# An antibody Fv against a 3-hydroxyacyl-CoA dehydrogenase domain

The binder covers a mostly helical, arginine-rich surface of a 3-hydroxyacyl-CoA dehydrogenase NAD-binding domain-containing protein from Actinomycetes. All structures and binding outcomes described here come from computation, and none has been measured.

Target sequence: MTEKECAVTVERVGVVGAGQMGAGIAEVCARAHVDVLVCEQTRELTTAGRARILRSLDRGVSSGKITERERDHAARRLRFTSDL

Starting Fv: VH: DVQLQESGPSLVKPSQTLSLTCSVTGDVPLVYKLSWIRKFPGNRLEYMGYVYYDGDTFYNPSLKSRISITRDTSKNQYYLDLNSVTTEDTATYYCANEDFDYWGQGTLVTVSA VL: DIVLTQSPATLSVTPGNSVSLSCRASQSVDEDLHWYQQKSHESPRLLIKYADERMSGIPSRFRGRGRGTRFRLSINSVETEDFGMYFCQQRKSQLLTFGGGTKLEIK

This is the structural model for those sequences.
């Protein structure tokens, strides 16, 4: 790149709900090295949402889409809350 | 932080079923995949298997149909059943989370007549 | 099964000296090789993940390296709290396996 590039970095994203669509958004952002905060209404929903996202990352490893190290790094960028 | 703790009998007779519980406490969400590992006398570690939060399992083929790993998500508890034990199943049993950065304290189970 | 062979079985060292522990895999595990320390009456403690990534709180004198089938854990200037068992673990296969361990003891 010979021209000066305007670098805009997204470092943090909030996701409301970890249903099927929200989980997909959270996964994609975490794999792109963005810190993700997932908010759910209850502790049970946060637990289920986290399990959904992490299971999807595991499937990515099994299918060869990502390495185990990439899964670990993405997983570490996810945070979950049910705080009011 | 998460805490894992194994519980169950410390002595089991041959041919019986060894049954252990791993209790998970601490912040939610804590564990989406729970593993059982055992350490034999002589410091040999053996991976026994896991259960996902959704109930899917994997078992070490050497344990075949003798092993069952289950969970009760409402209680944050995970269970190990090992059928038809022999003295060779004497070991310290551990549970650990998906990334193995949290382990229980371990529980020694002796299989003896 | 992927067999992990650790050597030596026992390593005697005077505190202040440096050591290197070996783990060899029967087939490539890429970088999915992890190191644990286990002291008497304690649970295993994850030291190094993915061959070379130190866990939070692990002193910098612990360094891991390797890829494929050959891995090493180095401890520079061994301290008295470092004595105990060290295990390698592979996670490349669904059936996770551990090495037989190296006992690090005072000379």
């Amino acid at each position: 790149m010979t021209e000066k590039e305007c670098a805009v970095t997204v470092e943090r994203v909030g996701v409301v709900g970890a249903g099927q669509m929200g989980a997909g958004i959270a996964e994609v952002c975490a794999r792109a090295h963005v810190d993700v905060l997932v908010c759910e209404q209850t502790r049970e929903l946060t637990t289920a949402g986290r399990a959904r996202i992490l299971r999807s990352l595991d499937r990515g490893v099994s299918s060869g889409k990502i390495t185990e190290r990439e899964r670990d790094h993405a997983a570490r960028r996810l945070r979950f809350t049910s705080d009011l | 932080d998460v805490q894992l703790q194994e519980s169950g009998p410390s002595l089991v007779k041959p041919s019986q079923t060894l049954s252990l519980t791993c209790s998970v406490t601490g912040d939610v969400p804590l564990v989406y995949k729970l593993s059982w590992i055992r350490k034999f006398p002589g410091n040999r570690l053996e991976y026994m298997g896991y259960v996902y939060y959704d109930g899917d399992t994997f078992y070490n083929p050497s344990l075949k149909s003798r092993i069952s790993i289950t969970r009760d998500t409402s209680k944050n508890q995970y269970y190990l059943d090992l059928n038809s034990v022999t003295t060779e199943d004497t070991a310290t049993y551990y549970c650990a989370n998906e990334d193995f950065d949290y382990w229980g304290q371990g529980t020694l189970v002796t299989v003896s007549a | 099964d992927i067999v992990l062979t650790q050597s030596p079985a026992t390593l005697s060292v005077t505190p202040g000296n440096s050591v290197s522990l070996s783990c060899r895999a029967s087939q490539s595990v890429d970088e999915d090789l992890h190191w644990y320390q286990q002291k008497s009456h304690e649970s295993p403690r994850l030291l190094i993940k993915y061959a070379d990534e130190r866990m939070s709180g692990i002193p910098s004198r612990f360094r891991g390296r390797g890829r494929g089938t050959r891995f090493r854990l180095s401890i520079n200037s061994v301290e008295t709290e470092d004595f105990g068992m060290y295990f390698c673990q592979q996670r490349k296969s669904q059936l996770l396996t551990f090495g037989g361990g190296t006992k690090l003891e005072i000379k």

VH lies along the helix running from target R43 to D58, while VL and the third VH loop meet the helix carrying E68 to R76. Numbering is sequential along each chain. Binder residues are marked VH or VL, and unmarked residues belong to the target. Each variant is made from, and compared with, the working design, which is the best so far and initially the starting Fv.

## The charged patches around R55 and R71

The first variant, VH Y52D with VH D56N, is predicted to bind about as well as the start. In CDR-H2, the tyrosine packs against R55 and hydrogen-bonds to D58, and the aspartate forms a salt bridge with R55. Neither replacement keeps a steady contact, which suggests these interactions are dispensable. The working design is unchanged.

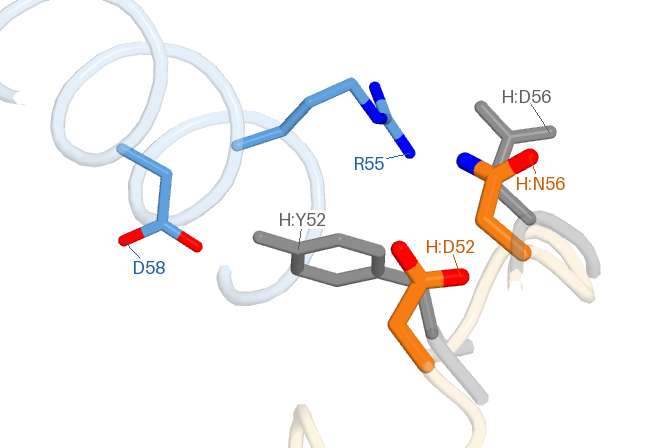
VH Y52D and VH D56N beside R55 and D58, with old side chains gray, new ones orange and target residues blue. These views use one predicted model apiece and draw its polar contacts as dashes; the text counts only contacts that most of the models share.

With VH D99T and VL E31D, the modelled interaction gets weaker. Threonine gives up the CDR-H3 salt bridge to R71 and only grazes D72. In CDR-L1, the shorter acid still pairs with R69 but no longer packs against it. Losing the R71 bridge may cost more than is saved by removing a negative charge near D72.

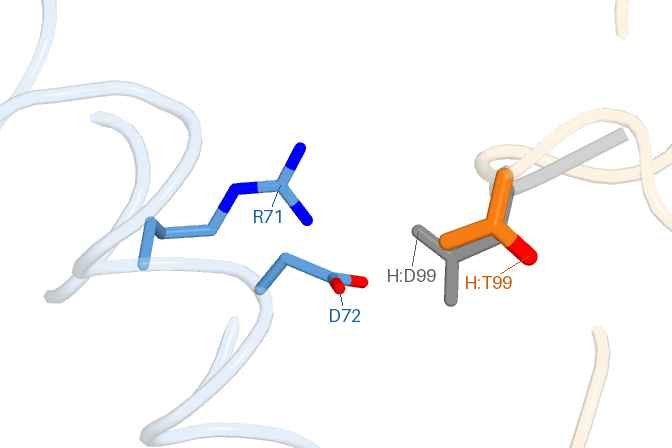
VH D99T with target R71 and D72.

## CDR-H1 and the R50 surface

VH P29I together with VH E98D is predicted to bind worse. Isoleucine retains the proline's packing on T47, R50 and F80, adding T46 and a backbone hydrogen bond to R50. The aspartate, one methylene shorter than glutamate, loses the salt bridge to R50. That looks the likelier cost, although removing proline could also loosen CDR-H1.

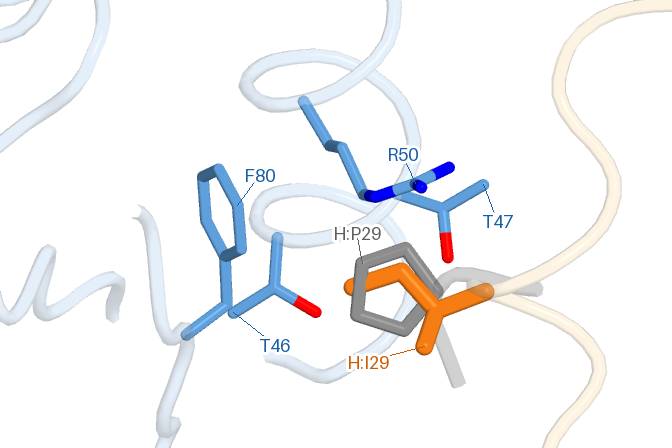
VH P29I among T46, T47, R50 and F80.

Combining VH L30W with VH Y52E makes the modelled interaction far weaker. The leucine only brushes R50, and the tyrosine contacts R55 and D58. The variant cannot be placed reliably, so its contacts offer no explanation. Since an acid is tolerated at VH 52 in the first variant, I would suspect the bulky tryptophan.

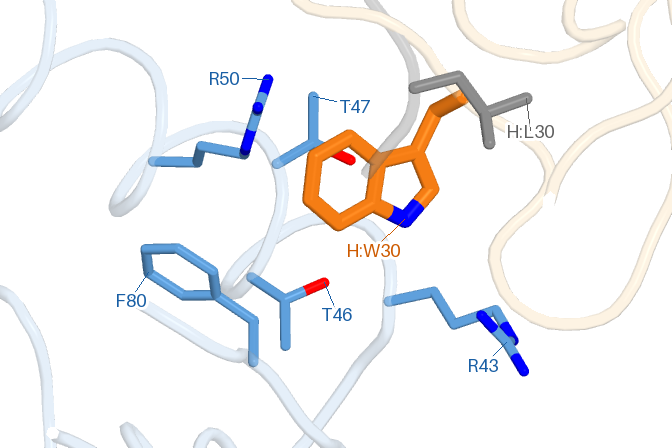
VH L30W near R43, T46, T47, R50 and F80.

## The E68 to R76 helix

The variant carrying VH D99L and VL E53D is predicted to bind far worse. Leucine trades the R71 salt bridge for packing on R76. In CDR-L2, the shortened acid keeps its bridge to R69 but loses R76 and H73, while VH D101 picks up R76. Both replacements of VH D99 accompany a decline, consistent with a useful R71 pairing, though neither is tested alone.

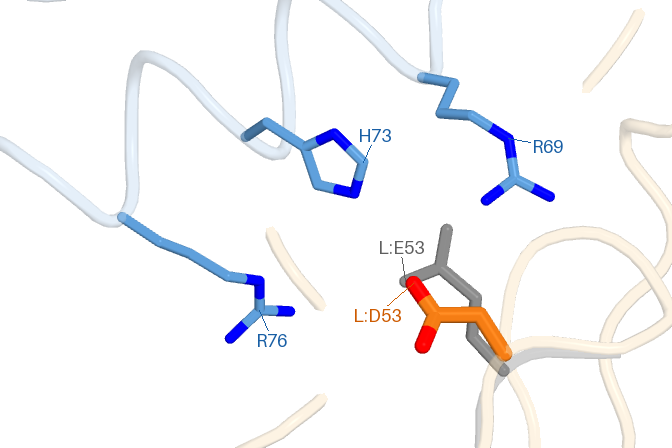
VL E53D with R69, H73 and R76.

VL D32Y plus VL Y50E also gives a much weaker modelled interaction. VL D32 rests against E68, and the CDR-L2 tyrosine lies across E68, R69 and D72, hydrogen-bonding to the first two. No dependable binding geometry emerges for the variant. Replacing that ring with a carboxylate between two target acids plausibly adds repulsion to lost packing.

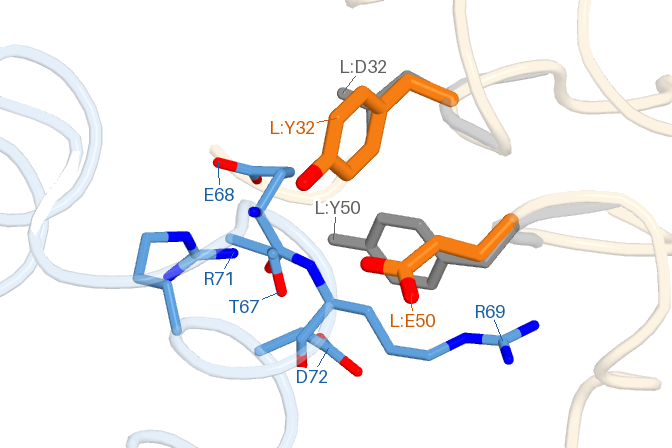
VL Y50E and VL D32Y near T67, E68, R69, R71 and D72, overlaid on the earlier design's pose.

## The VH loops along the R43 to D58 helix

VH G26H with VH Y52V leaves predicted binding essentially unchanged. The glycine hardly reaches R43, and histidine finds no lasting contact. Valine loses the D58 hydrogen bond and just skims R55, where VH Y32 now packs, perhaps compensating. The starting Fv remains the working design.

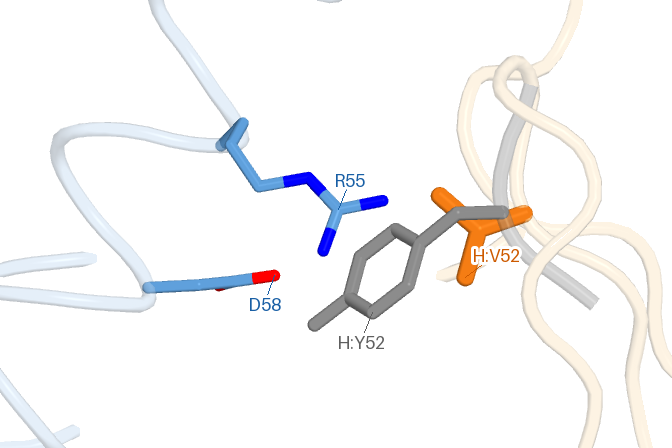
VH Y52V beside R55 and D58.

Pairing VH P29D with VL E31D is predicted to bind much worse. The proline normally sits against T47, R50 and F80, and the glutamate against R69; the variant's own placement is uncertain. VL E31D also appears in the milder loss with VH D99T, which points toward the cost of pressing a charge against F80 and T47.

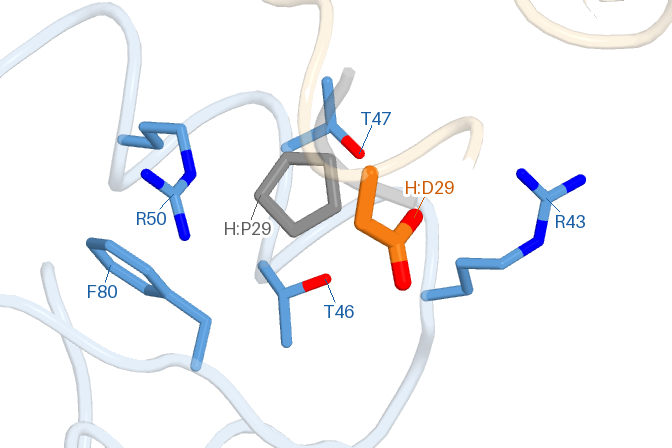
VH P29D near R43, T46, T47, R50 and F80.

With VH D27S and VH Y52N, the modelled interaction gets stronger. Serine, like the aspartate before it, is only in glancing contact with R43. Asparagine has no steady partner, but VH Y32 and VH D54 now pack on R55, while VH Y32 lets go of D58. These shifts do not clearly explain the gain, and neither mutation can be credited alone. Both enter the working design.

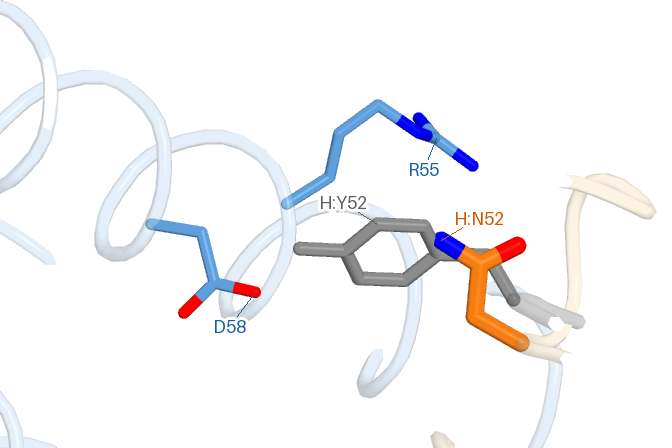
VH Y52N beside R55 and D58.

VH Y53I and VH D54T together are predicted to bind far worse. The tyrosine covers T47, A48 and A51, small residues that leave room for a flat ring, and the aspartate packs and pairs with R55. The model settles on no clear pose for the variant. Losing both CDR-H2 contacts at once probably leaves this loop with little hold.

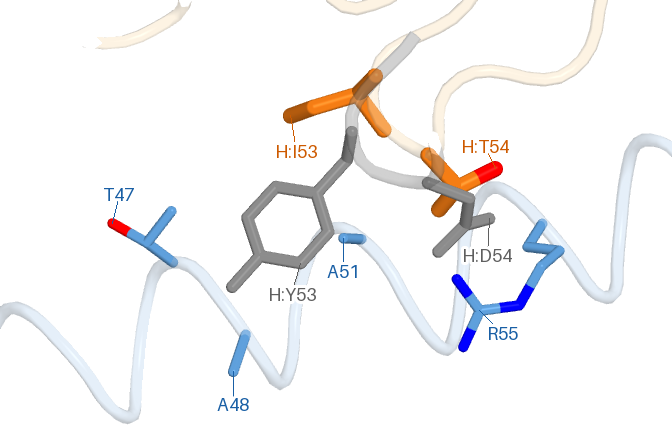
VH Y53I and VH D54T with T47, A48, A51 and R55.

## The two ends of the interface

For VH L30R with VL Y50S, the modelled interaction weakens sharply. Where leucine lightly touches T47 and R50, arginine packs on T47 but brings its positive charge close to R50. Serine makes a backbone hydrogen bond to R69, yet loses the tyrosine's packing on E68, R69 and D72 and its hydrogen bond to E68. Either change could be costly.

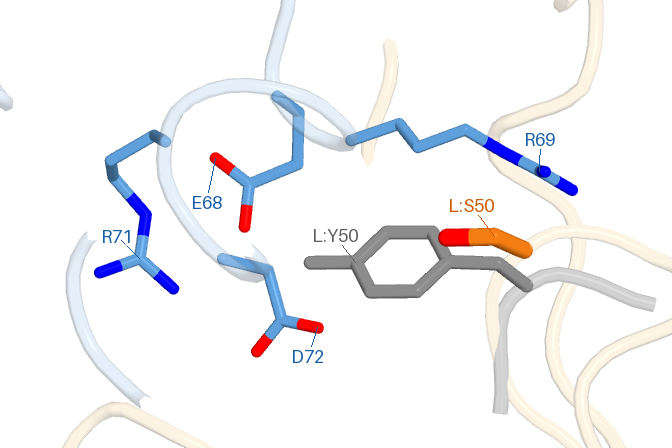
VL Y50S with E68, R69, R71 and D72.

VH V28Y combined with VL E53N is predicted to bind better. Valine packs only on R43, whereas the larger ring reaches E44 too. Nearby, VH P29 gains T46, and VH Y32 recovers its hydrogen bond to D58. Asparagine drops the glutamate's contacts with R69 and H73 but removes a negative charge near D72. Broader packing, reduced repulsion or both may account for the gain, and both mutations join the working design.

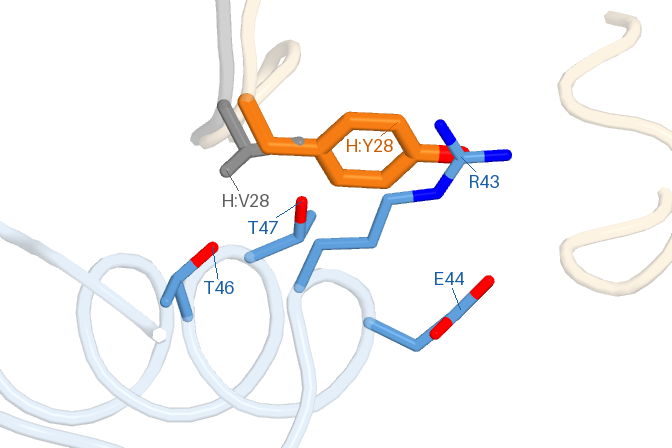
VH V28Y with R43, E44, T46 and T47.

## The tyrosines facing both helices

The pair VH Y28R and VH Y32T makes the modelled interaction far weaker, with no trustworthy pose. The first ring lies on R43 and E44; the second spans A51, L54 and R55 and hydrogen-bonds to D58. Threonine is probably too short for that job, and arginine may be repelled by R43.

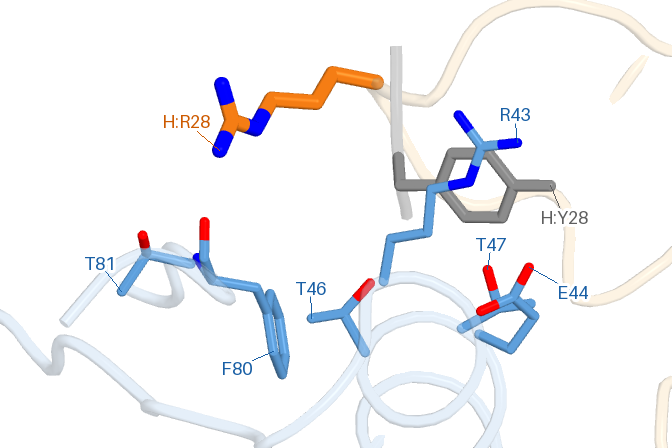
VH Y28R near R43, E44, T46, T47, F80 and T81, superposed on the earlier design's pose.

VH Y28I with VL Y50L is predicted to bind much worse. Isoleucine loses R43 and E44, and neighbouring VH P29 shifts from T46, T47 and R50 toward R43. Leucine packs on E68, R69 and D72 and keeps the backbone bond to R69, but cannot reproduce the tyrosine's hydrogen bonds to E68 and R71. Packing alone may be insufficient there, though the CDR-H1 shift could matter as much.

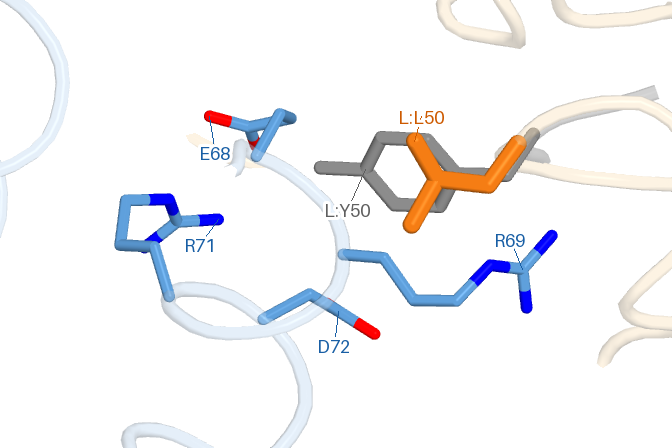
VL Y50L among E68, R69, R71 and D72.

Introducing VH Y53E and VL Y50F weakens the modelled interaction greatly and leaves the binding geometry unresolved. Glutamate puts a charge where a ring covers T47, A48 and A51. Phenylalanine keeps the VL ring but lacks the hydroxyl suited to E68 and R71. With both changed, the hydroxyl's worth cannot be separated out.

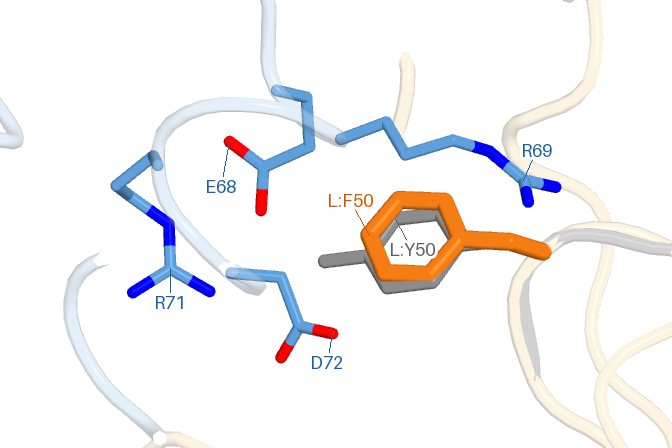
VL Y50F near E68, R69, R71 and D72, placed on the earlier design's pose.

VH Y28Q with VH Y32V is likewise predicted to bind far worse, and the complex cannot be modelled with confidence. Glutamine offers no ring to R43 and E44, and valine can neither hydrogen-bond to D58 nor, presumably, span A51 to R55. Because earlier working designs manage without a ring at VH 28, the loss of VH Y32 seems the larger problem.

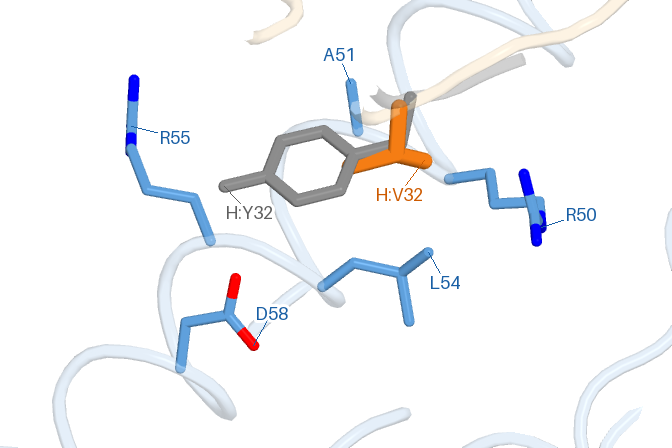
VH Y32V near R50, A51, L54, R55 and D58, shown on the earlier design's pose.

## The complete interface

The best design carries VH D27S, VH V28Y, VH Y52N and VL E53N. It is predicted to bind far better than the start, and its modelled interface is confident.

Final Fv: VH: DVQLQESGPSLVKPSQTLSLTCSVTGSYPLVYKLSWIRKFPGNRLEYMGYVNYDGDTFYNPSLKSRISITRDTSKNQYYLDLNSVTTEDTATYYCANEDFDYWGQGTLVTVSA VL: DIVLTQSPATLSVTPGNSVSLSCRASQSVDEDLHWYQQKSHESPRLLIKYADNRMSGIPSRFRGRGRGTRFRLSINSVETEDFGMYFCQQRKSQLLTFGGGTKLEIK

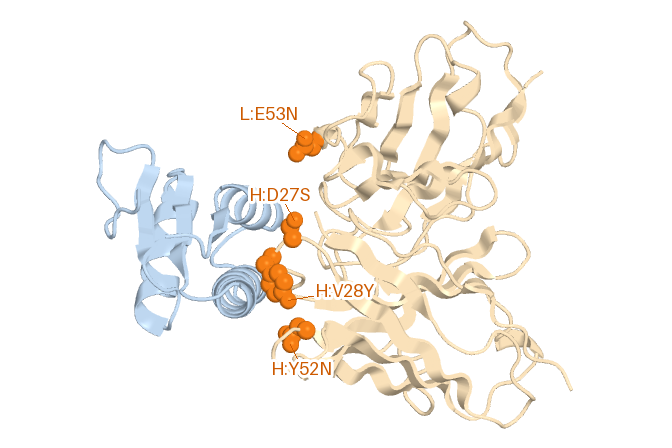
The whole final complex, with the target pale blue, the binder pale orange and side chains that differ from the start as orange spheres.

Mutations always come in pairs here, so preferences at single positions are inferences. The predictions favor tyrosines lying across both helices: VH Y28 on R43 and E44, VH Y32 from A51 to D58, VH Y53 over T47, A48 and A51, and VL Y50 against E68, R71 and D72. VH 29 suits a nonpolar residue, preferably proline, against F80.

Around these, the predictions favor charges long enough to reach their partners: VH E98 with R50, VH D54 with R55, VH D99 with R71, and VL E31 and VL D52 with R69. VH K33 and VL K49 pair with D58 and D72, respectively. VH 27, VH 52 and VL 53 can be small, neutral and polar, with little direct contact.

The changes to avoid, on these predictions, are replacing those four tyrosines, putting an acid at VH 29 or VH 53, adding bulk or positive charge at VH 30, and giving up the salt bridges to R50 and R71.